Side-chain swaps in a minibinder against a copper-binding protein

The target is a copper-binding protein from Gammaproteobacteria.

Target sequence: KPGTVHTVATAQAVGVITAIDTKENILTLDHEAIPAIKWPAMTMGFKVADPALLNGLTVGEKVDFELKIEGESQIIVAVKKSS

Starting minibinder: PPPSAKERRDFKRPLRRLVRENPEKARIVREVIREMMELARREGISKREAVRRVARRKLEEYADDEDAVGLLLLFLAAPDAFVEFAEEELRRMQ

Co-folded model of the target and the binder:
Amino acid sequence: KPGTVHTVATAQAVGVITAIDTKENILTLDHEAIPAIKWPAMTMGFKVADPALLNGLTVGEKVDFELKIEGESQIIVAVKKSS
Amino acid sequence: PPPSAKERRDFKRPLRRLVRENPEKARIVREVIREMMELARREGISKREAVRRVARRKLEEYADDEDAVGLLLLFLAAPDAFVEFAEEELRRMQ
Repeated sequence: KPGTVHTVATAQAVGVITAIDTKENILTLDHEAIPAIKWPAMTMGFKVADPALLNGLTVGEKVDFELKIEGESQIIVAVKKSS
Repeated sequence: PPPSAKERRDFKRPLRRLVRENPEKARIVREVIREMMELARREGISKREAVRRVARRKLEEYADDEDAVGLLLLFLAAPDAFVEFAEEELRRMQ
């Protein structure tokens, strides 16, 4: 009987980095709408699954990122600079 | 450093627009607000913890409603900003 909200899903998203918190491993993004989870465009901070994903990122960069939605959590599991 | 007041406002502003423009989502938002305030009062817990508990329960209840699930996940992602939003909404209703 794993959790009642049972779907493990990922959502692809795009945003501009507005802050990087290496102490808490939080990436704050002004992101475009994320249709897969019905979120409008907004600014939010997300925990990052692996601190190494923050390496080489700078404020002001546009990135493609992947959110893992597991139960109630939304965690960044991949980050890639938009060319 | 923690999110600025401006960053919290940039979270609340889209939510306020959504409530104004979508009656079905507004109903869910108001339902969560009412229940979290009652839970916090009844159990003597923080509003932050109350919203987390209410949203978790409603994720189960509304599991087949993608719009509701999206909203509930948003509240869980930013519970402090949602508590601020809820307090503002309750004052507006006075």

Every structure here is a model, and every verdict on binding is a prediction drawn from it rather than a measurement.

The first step swaps L59->Y and L74->F in the binder, and the prediction flags a possible large loss of affinity. L59, on helix 3, has no steady contact, but L74, on helix 4, nestles against target W39, M42 and M44. The variant cannot be placed reliably. A rigid ring may fit this nonpolar patch poorly, though the two swaps cannot be separated. The starting design remains the parent, the best design so far, on which each step builds.

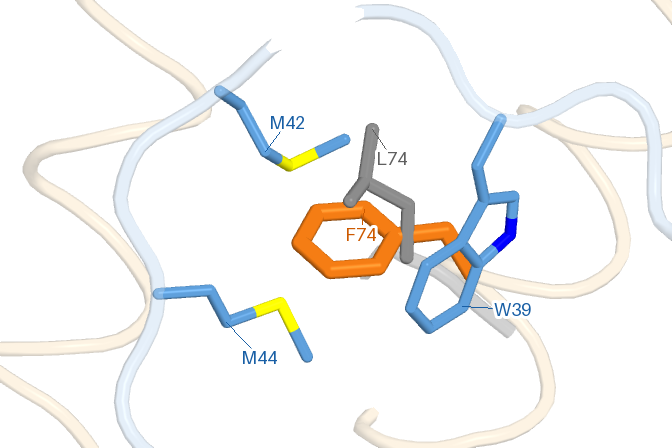
L74->F beside target W39, M42 and M44, with the old side chain gray, the new one orange and target residues blue. Dashes in these pictures mark polar contacts in a single prediction; the text counts only contacts that most of the models share.

L59->M and L74->V are evaluated together, and the predicted effect on binding is strongly unfavorable. Again no dependable pose emerges. Valine is nonpolar but shorter than leucine, so it may fail to reach across target W39, M42 and M44. Both swaps are dropped.

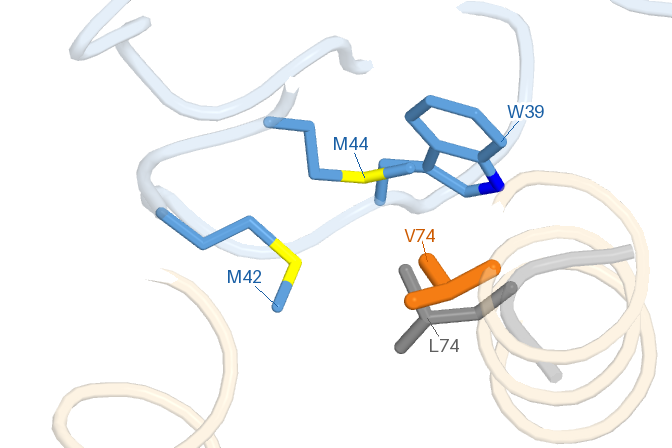
L74->V beside target W39, M42 and M44.

Relative to the parent, L73->H is predicted to bind better. On helix 4, leucine touches target I69 and E72, whereas histidine keeps only I69. Binder R52 now lies against E72, and binder A77 gains packing and a backbone hydrogen bond with target Q74. A more polar side chain may suit this partly polar surface. The variant becomes the parent.

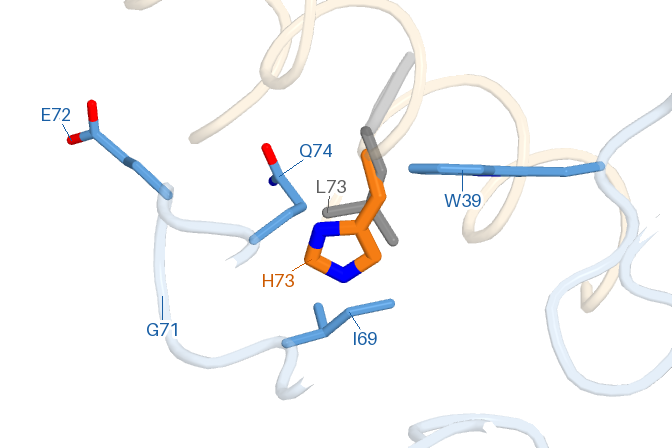
L73->H among target I69, E72 and Q74.

The modeled effect of L76->I on binding is detrimental. Either side chain rests on target E72 from helix 4, but binder R52 loses its packing there, and binder E7 and F11 lose target M44, although binder P14 gains target P40. Branching next to the backbone may nudge the helix out of position. L76 stays.

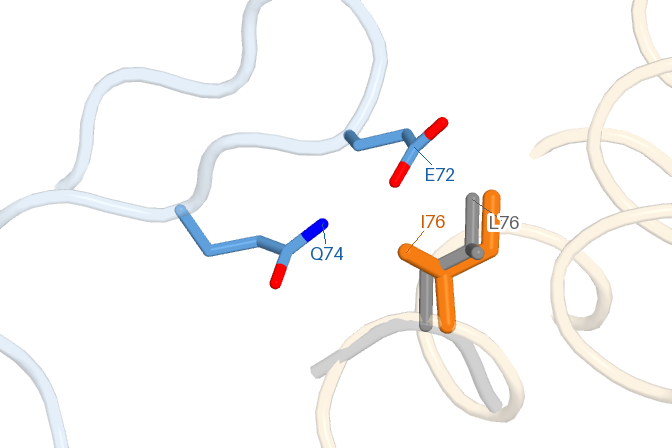
L76->I beside target E72 and Q74.

With E66->Y set against the parent, the predicted advantage goes to the parent. E66, on helix 4, lies along target K38 and forms a salt bridge with it. Tyrosine only grazes that lysine, and binder P1 loses target I26. Removing the complementary charge is the likely cost.

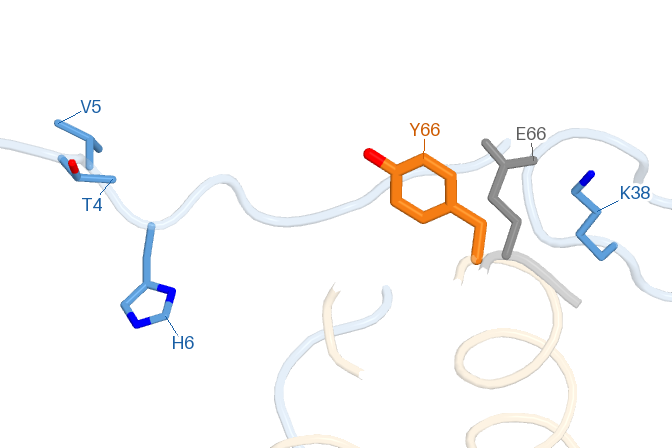
E66->Y near target V5, H6 and K38.

The combination F11->W, L59->K, E66->P and L74->S is flagged for a large predicted drop in affinity. In the parent, F11 on helix 1 covers target M42 and M44 alongside L74, while L59 skims target G71. The variant has no trustworthy pose and is discarded. Serine gives up nonpolar surface and proline cannot pair with target K38, but no single swap can be blamed.

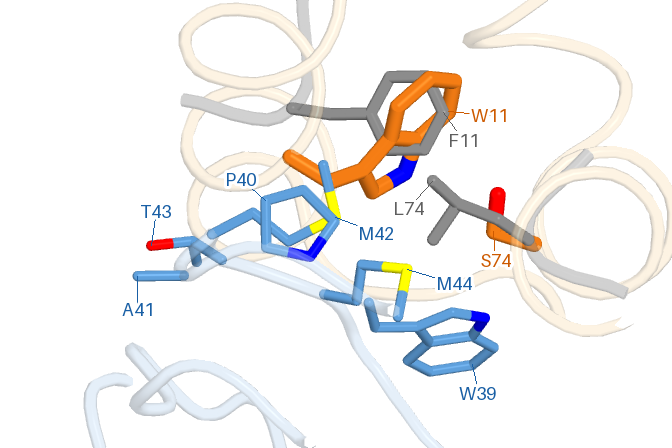
L74->S and F11->W near target W39, M42 and M44, with the variant laid onto the earlier design's pose.

For R52->N with L74->D, the computed call on binding is strongly unfavorable. The model finds no convincing placement. Asparagine lacks the charge with which R52, on helix 3, pairs with target E72, and aspartate would press a charge against target W39, M42 and M44. Either could be costly, and neither is kept.

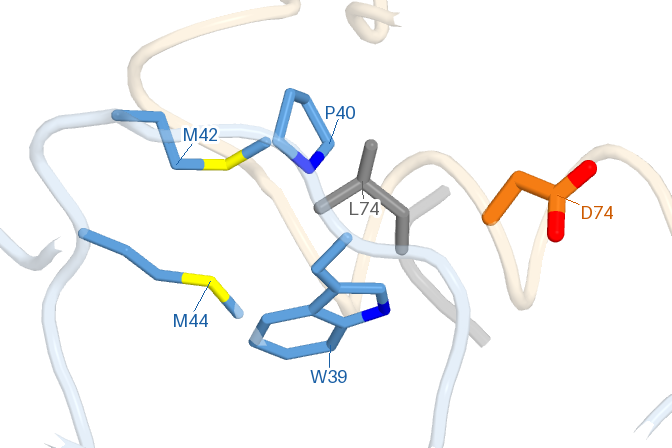
L74->D facing target W39, P40, M42 and M44.

Compared with the parent, D67->N is expected to bind about the same. Both the acid and the amide merely brush target K38 from helix 4, suggesting that the charge contributes little in this arrangement. The parent is retained.

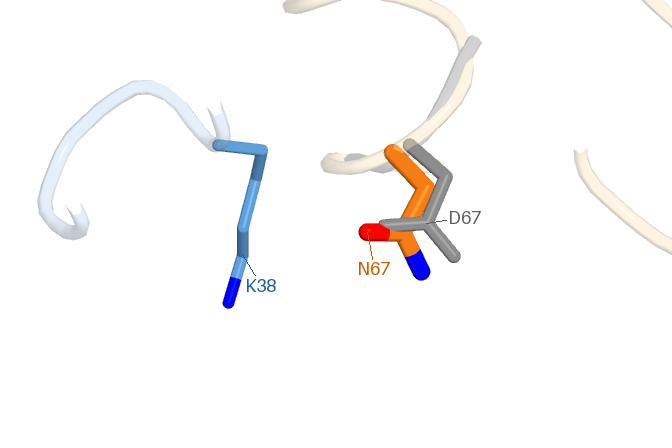
D67->N beside target K38.

Together, D10->M, E66->I, D67->M and A78->M have a severely detrimental effect on predicted binding. In the parent, D10 meets target T43, E66 and D67 lie by target K38, and loop residue A78 just reaches target M44. The variant cannot be positioned with confidence and is set aside. Replacing three acids with nonpolar groups, including the salt-bridging E66, plausibly removes interactions that orient the binder.

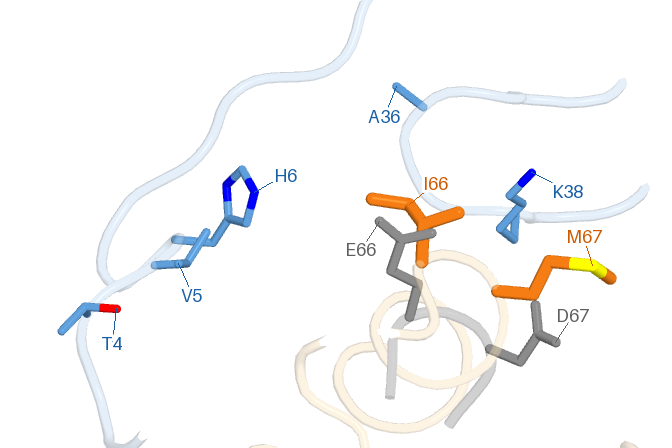
E66->I and D67->M near target H6, A36 and K38.

Between A77->N and the parent, predicted binding favors the parent. On helix 4, alanine sits against target W39 and Q74, with a backbone hydrogen bond to Q74. Asparagine instead touches target M44, F46 and Q74 and bonds to the backbone of target G45, while binder E7 loses M44. The new contacts apparently do not repay the lost ones, so a small residue may fit best here.

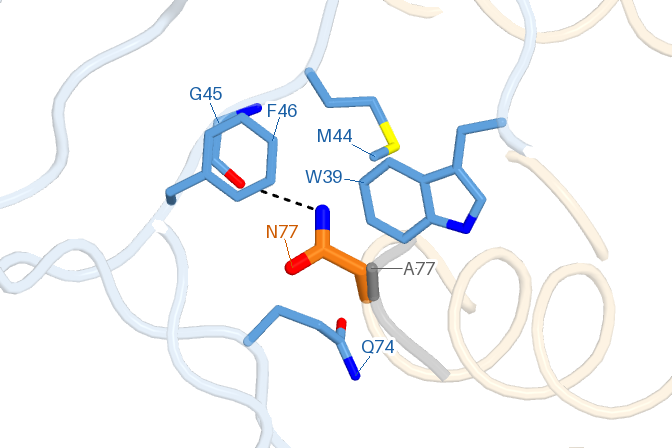
A77->N among target W39, M44, G45, F46 and Q74.

The next step combines L59->V, E66->A, D67->S and A77->V, and the prediction signals a possible steep loss of affinity. No reliable pose is found. L59 and D67 have only glancing contacts to lose, so likelier causes are the missing salt bridge from E66 to target K38 and extra bulk against target W39 and Q74. The parent stands.

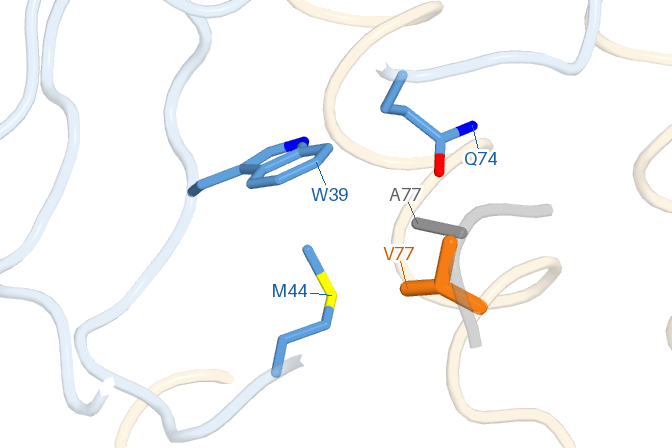
A77->V beside target W39, M44 and Q74.

R56->L and A78->Q are assessed as a pair, and the call on predicted binding is favorable. On helix 3, leucine gives up arginine's salt bridge and scarcely reaches target E72, while glutamine, like alanine, only skims target M44. Elsewhere, binder D10 gains a hydrogen bond to target T43, and binder P14 and E60 settle on target P40 and V5, respectively. Binder L74 loses M44, and A77 its hydrogen bond to target Q74. The benefit may come from this wider adjustment, and both swaps enter the parent.

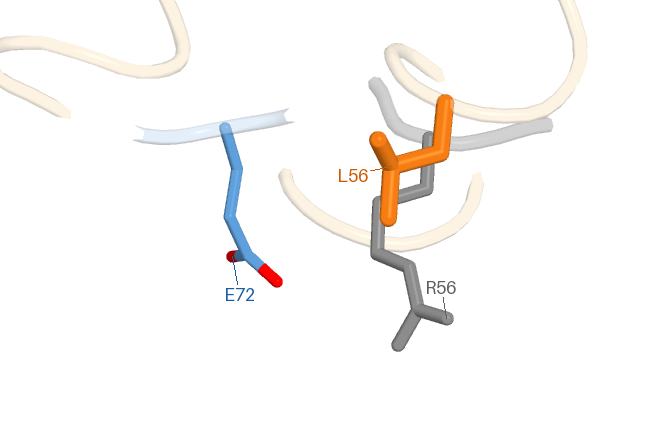
R56->L beside target E72.

Relative to this parent, L76->N is predicted to bind worse. Asparagine still rests against target E72, so the contacts do not explain the result. Since isoleucine also falls short, leucine's shape or its preference for helices may matter, and L76 is kept.

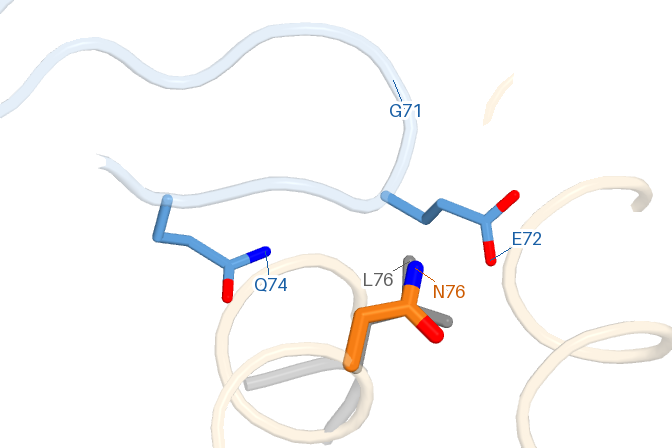
L76->N near target G71, E72 and Q74.

The joint effect of E60->I, A63->F, L74->V and A77->T on modeled binding is highly detrimental. The binder adopts a different pose, with I60 on target I37 and I69 rather than V5, and the loop's F63 newly on target K38. Positions 74 and 77 lose all steady contact, including their hold on target W39. Nonpolar contacts elsewhere seem a poor substitute, and the swaps are dropped.

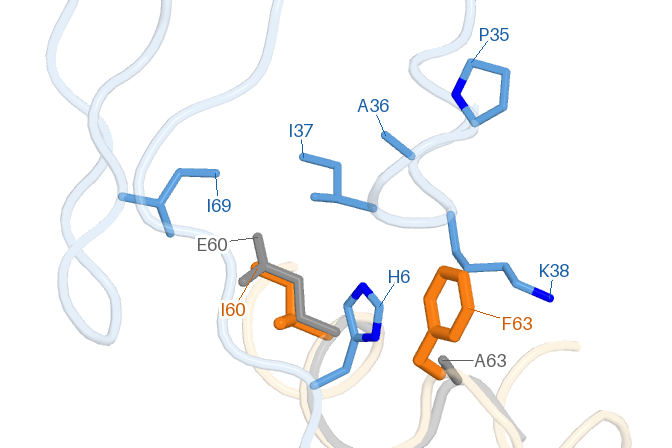
E60->I and A63->F near target I37, K38 and I69, with the old binder laid onto the new pose.

When K6->A, R52->P, E60->F and L76->M are weighed against the parent, the parent holds a large predicted advantage. The pose changes here too: F60 meets target I37, M76 moves to target P40, and position 6 leaves target T43. P52 only grazes target M42, and the salt bridge to target E72 is gone. Proline may also distort helix 3.

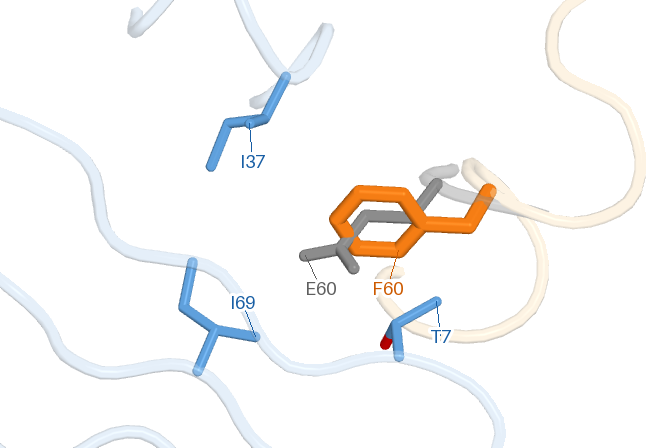
E60->F near target T7, I37 and I69, with the old binder laid onto the new pose.

The set K6->E, E7->N, L56->M and L76->F draws a flag for a large predicted affinity loss. On helix 1, E7 lies across target T28, T43 and M44 and hydrogen-bonds to the backbone of target G45, whereas the shorter N7 hardly reaches the threonines. Binder position 6 loses its contact with T43, D10 loses its hydrogen bond there, and P1 and P14 also lose packing. M56 and F76 both touch target E72, and binder D67 and L18 gain target K38 and P40, but these apparently cannot offset a loosened helix 1. The parent is unchanged.

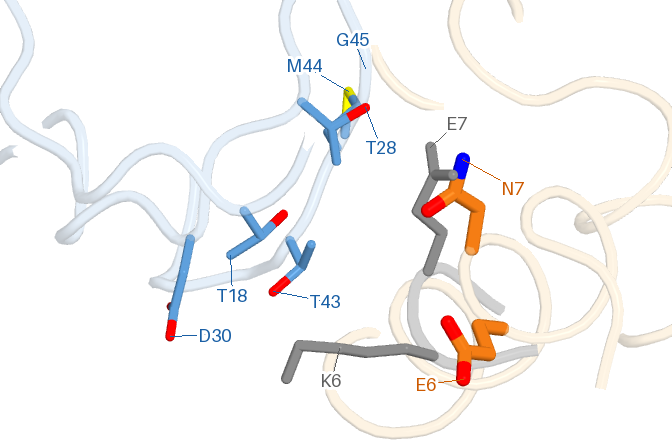
E7->N and K6->E near target T28, T43, M44 and G45.

Q78->F is tested alone, and the computed verdict on binding is unfavorable. The ring makes fuller contact with target M44 than glutamine does, but binder E7 loses its hydrogen bond to target G45, and binder P1 leaves target I26. Bulk in this loop may displace the start of helix 1, so Q78 stays.

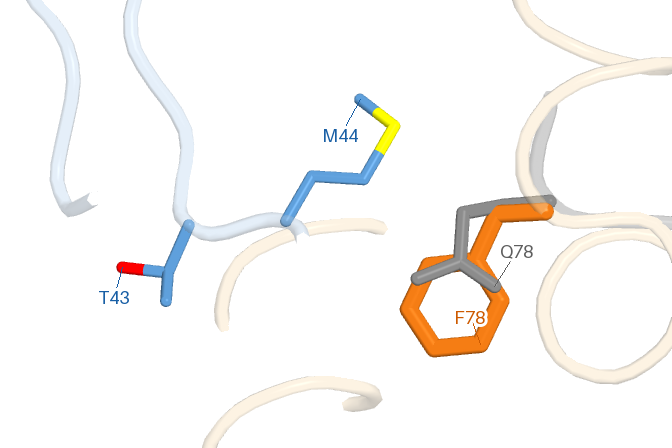
Q78->F beside target T43 and M44.

Against the parent, a variant with binder swaps P14->A, R20->E, E24->H and K25->Y is expected to bind better. A14 keeps target P40 but loses target M42. Positions 20 and 24 have no steady contact before or after, and Y25, on helix 2, just brushes target K38. Binder D10 gains M42 as F11 loses it, L18 reaches P40, and D67 forms a salt bridge with K38. Removing proline may let helix 1 sit more comfortably, though no swap is isolated. All four are carried forward.

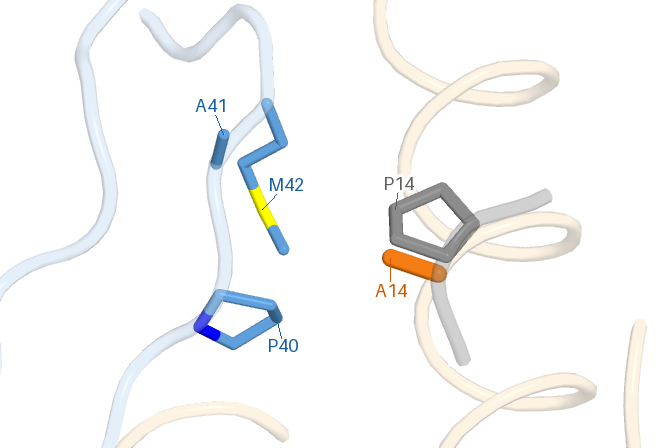
P14->A beside target P40, A41 and M42.

The predicted effect of E7->A with E60->L on binding is detrimental. Alanine retains target T43 but loses T28, M44 and the hydrogen bond to G45, while leucine makes only slight contact with target V5, where glutamate packs. Either loss could account for the result, and both glutamates stay.

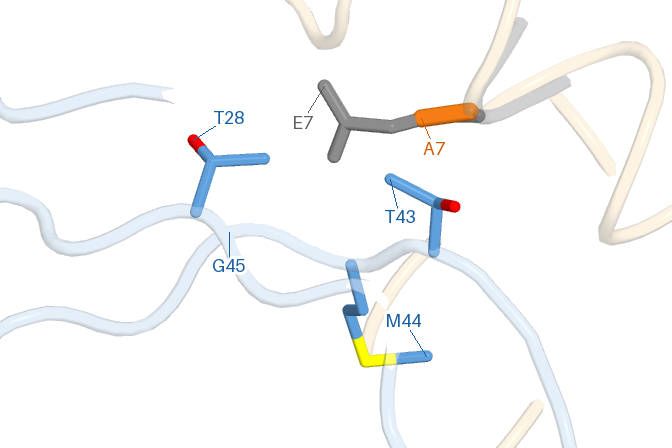
E7->A beside target T28, T43, M44 and G45.

The best design overall carries P14->A, R20->E, E24->H, K25->Y, R56->L, L73->H and A78->Q. It is predicted to bind far better than the starting design, and its interface is modeled with confidence.

Final sequence: PPPSAKERRDFKRALRRLVEENPHYARIVREVIREMMELARREGISKREAVRRVALRKLEEYADDEDAVGLLHLFLAQPDAFVEFAEEELRRMQ

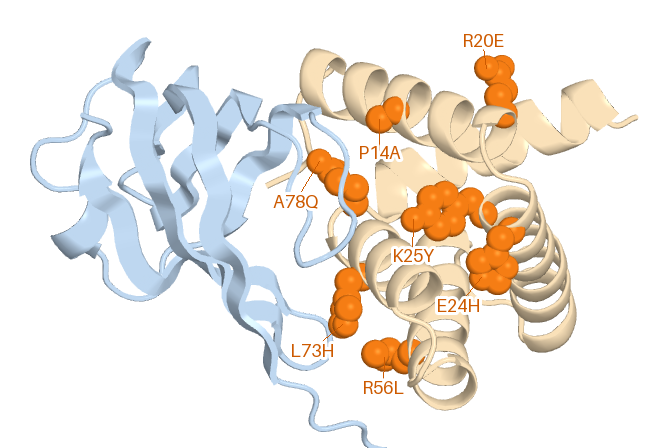
The final complex, with the target pale blue, the binder pale orange and side chains that differ from the start as orange spheres.

The predictions favor a binder whose helix 4 fits closely over target W39, M42 and M44, with leucine at 74, a small alanine at 77 and a backbone hydrogen bond from G70 to W39. On the same helix, they prefer histidine to leucine at 73, against target I69, and leucine to isoleucine or asparagine at 76, against target E72. Around this center, the favored design uses polar residues: binder K6, E7 and D10 along the target strand from M42 to G45, R52 paired with target E72, and an acid at 66 or 67 near target K38. Nonpolar binder A14 and L18 cover target P40.

The models disfavor asparagine at binder position 77, tyrosine at 66 and phenylalanine at 78. Every variant that replaces L74 or R52, or shortens E7, also fares worse, although always in company with other swaps. An added contact is not enough in these predictions when it comes at the expense of the hold on target W39 or the hydrogen bonds along the target strand.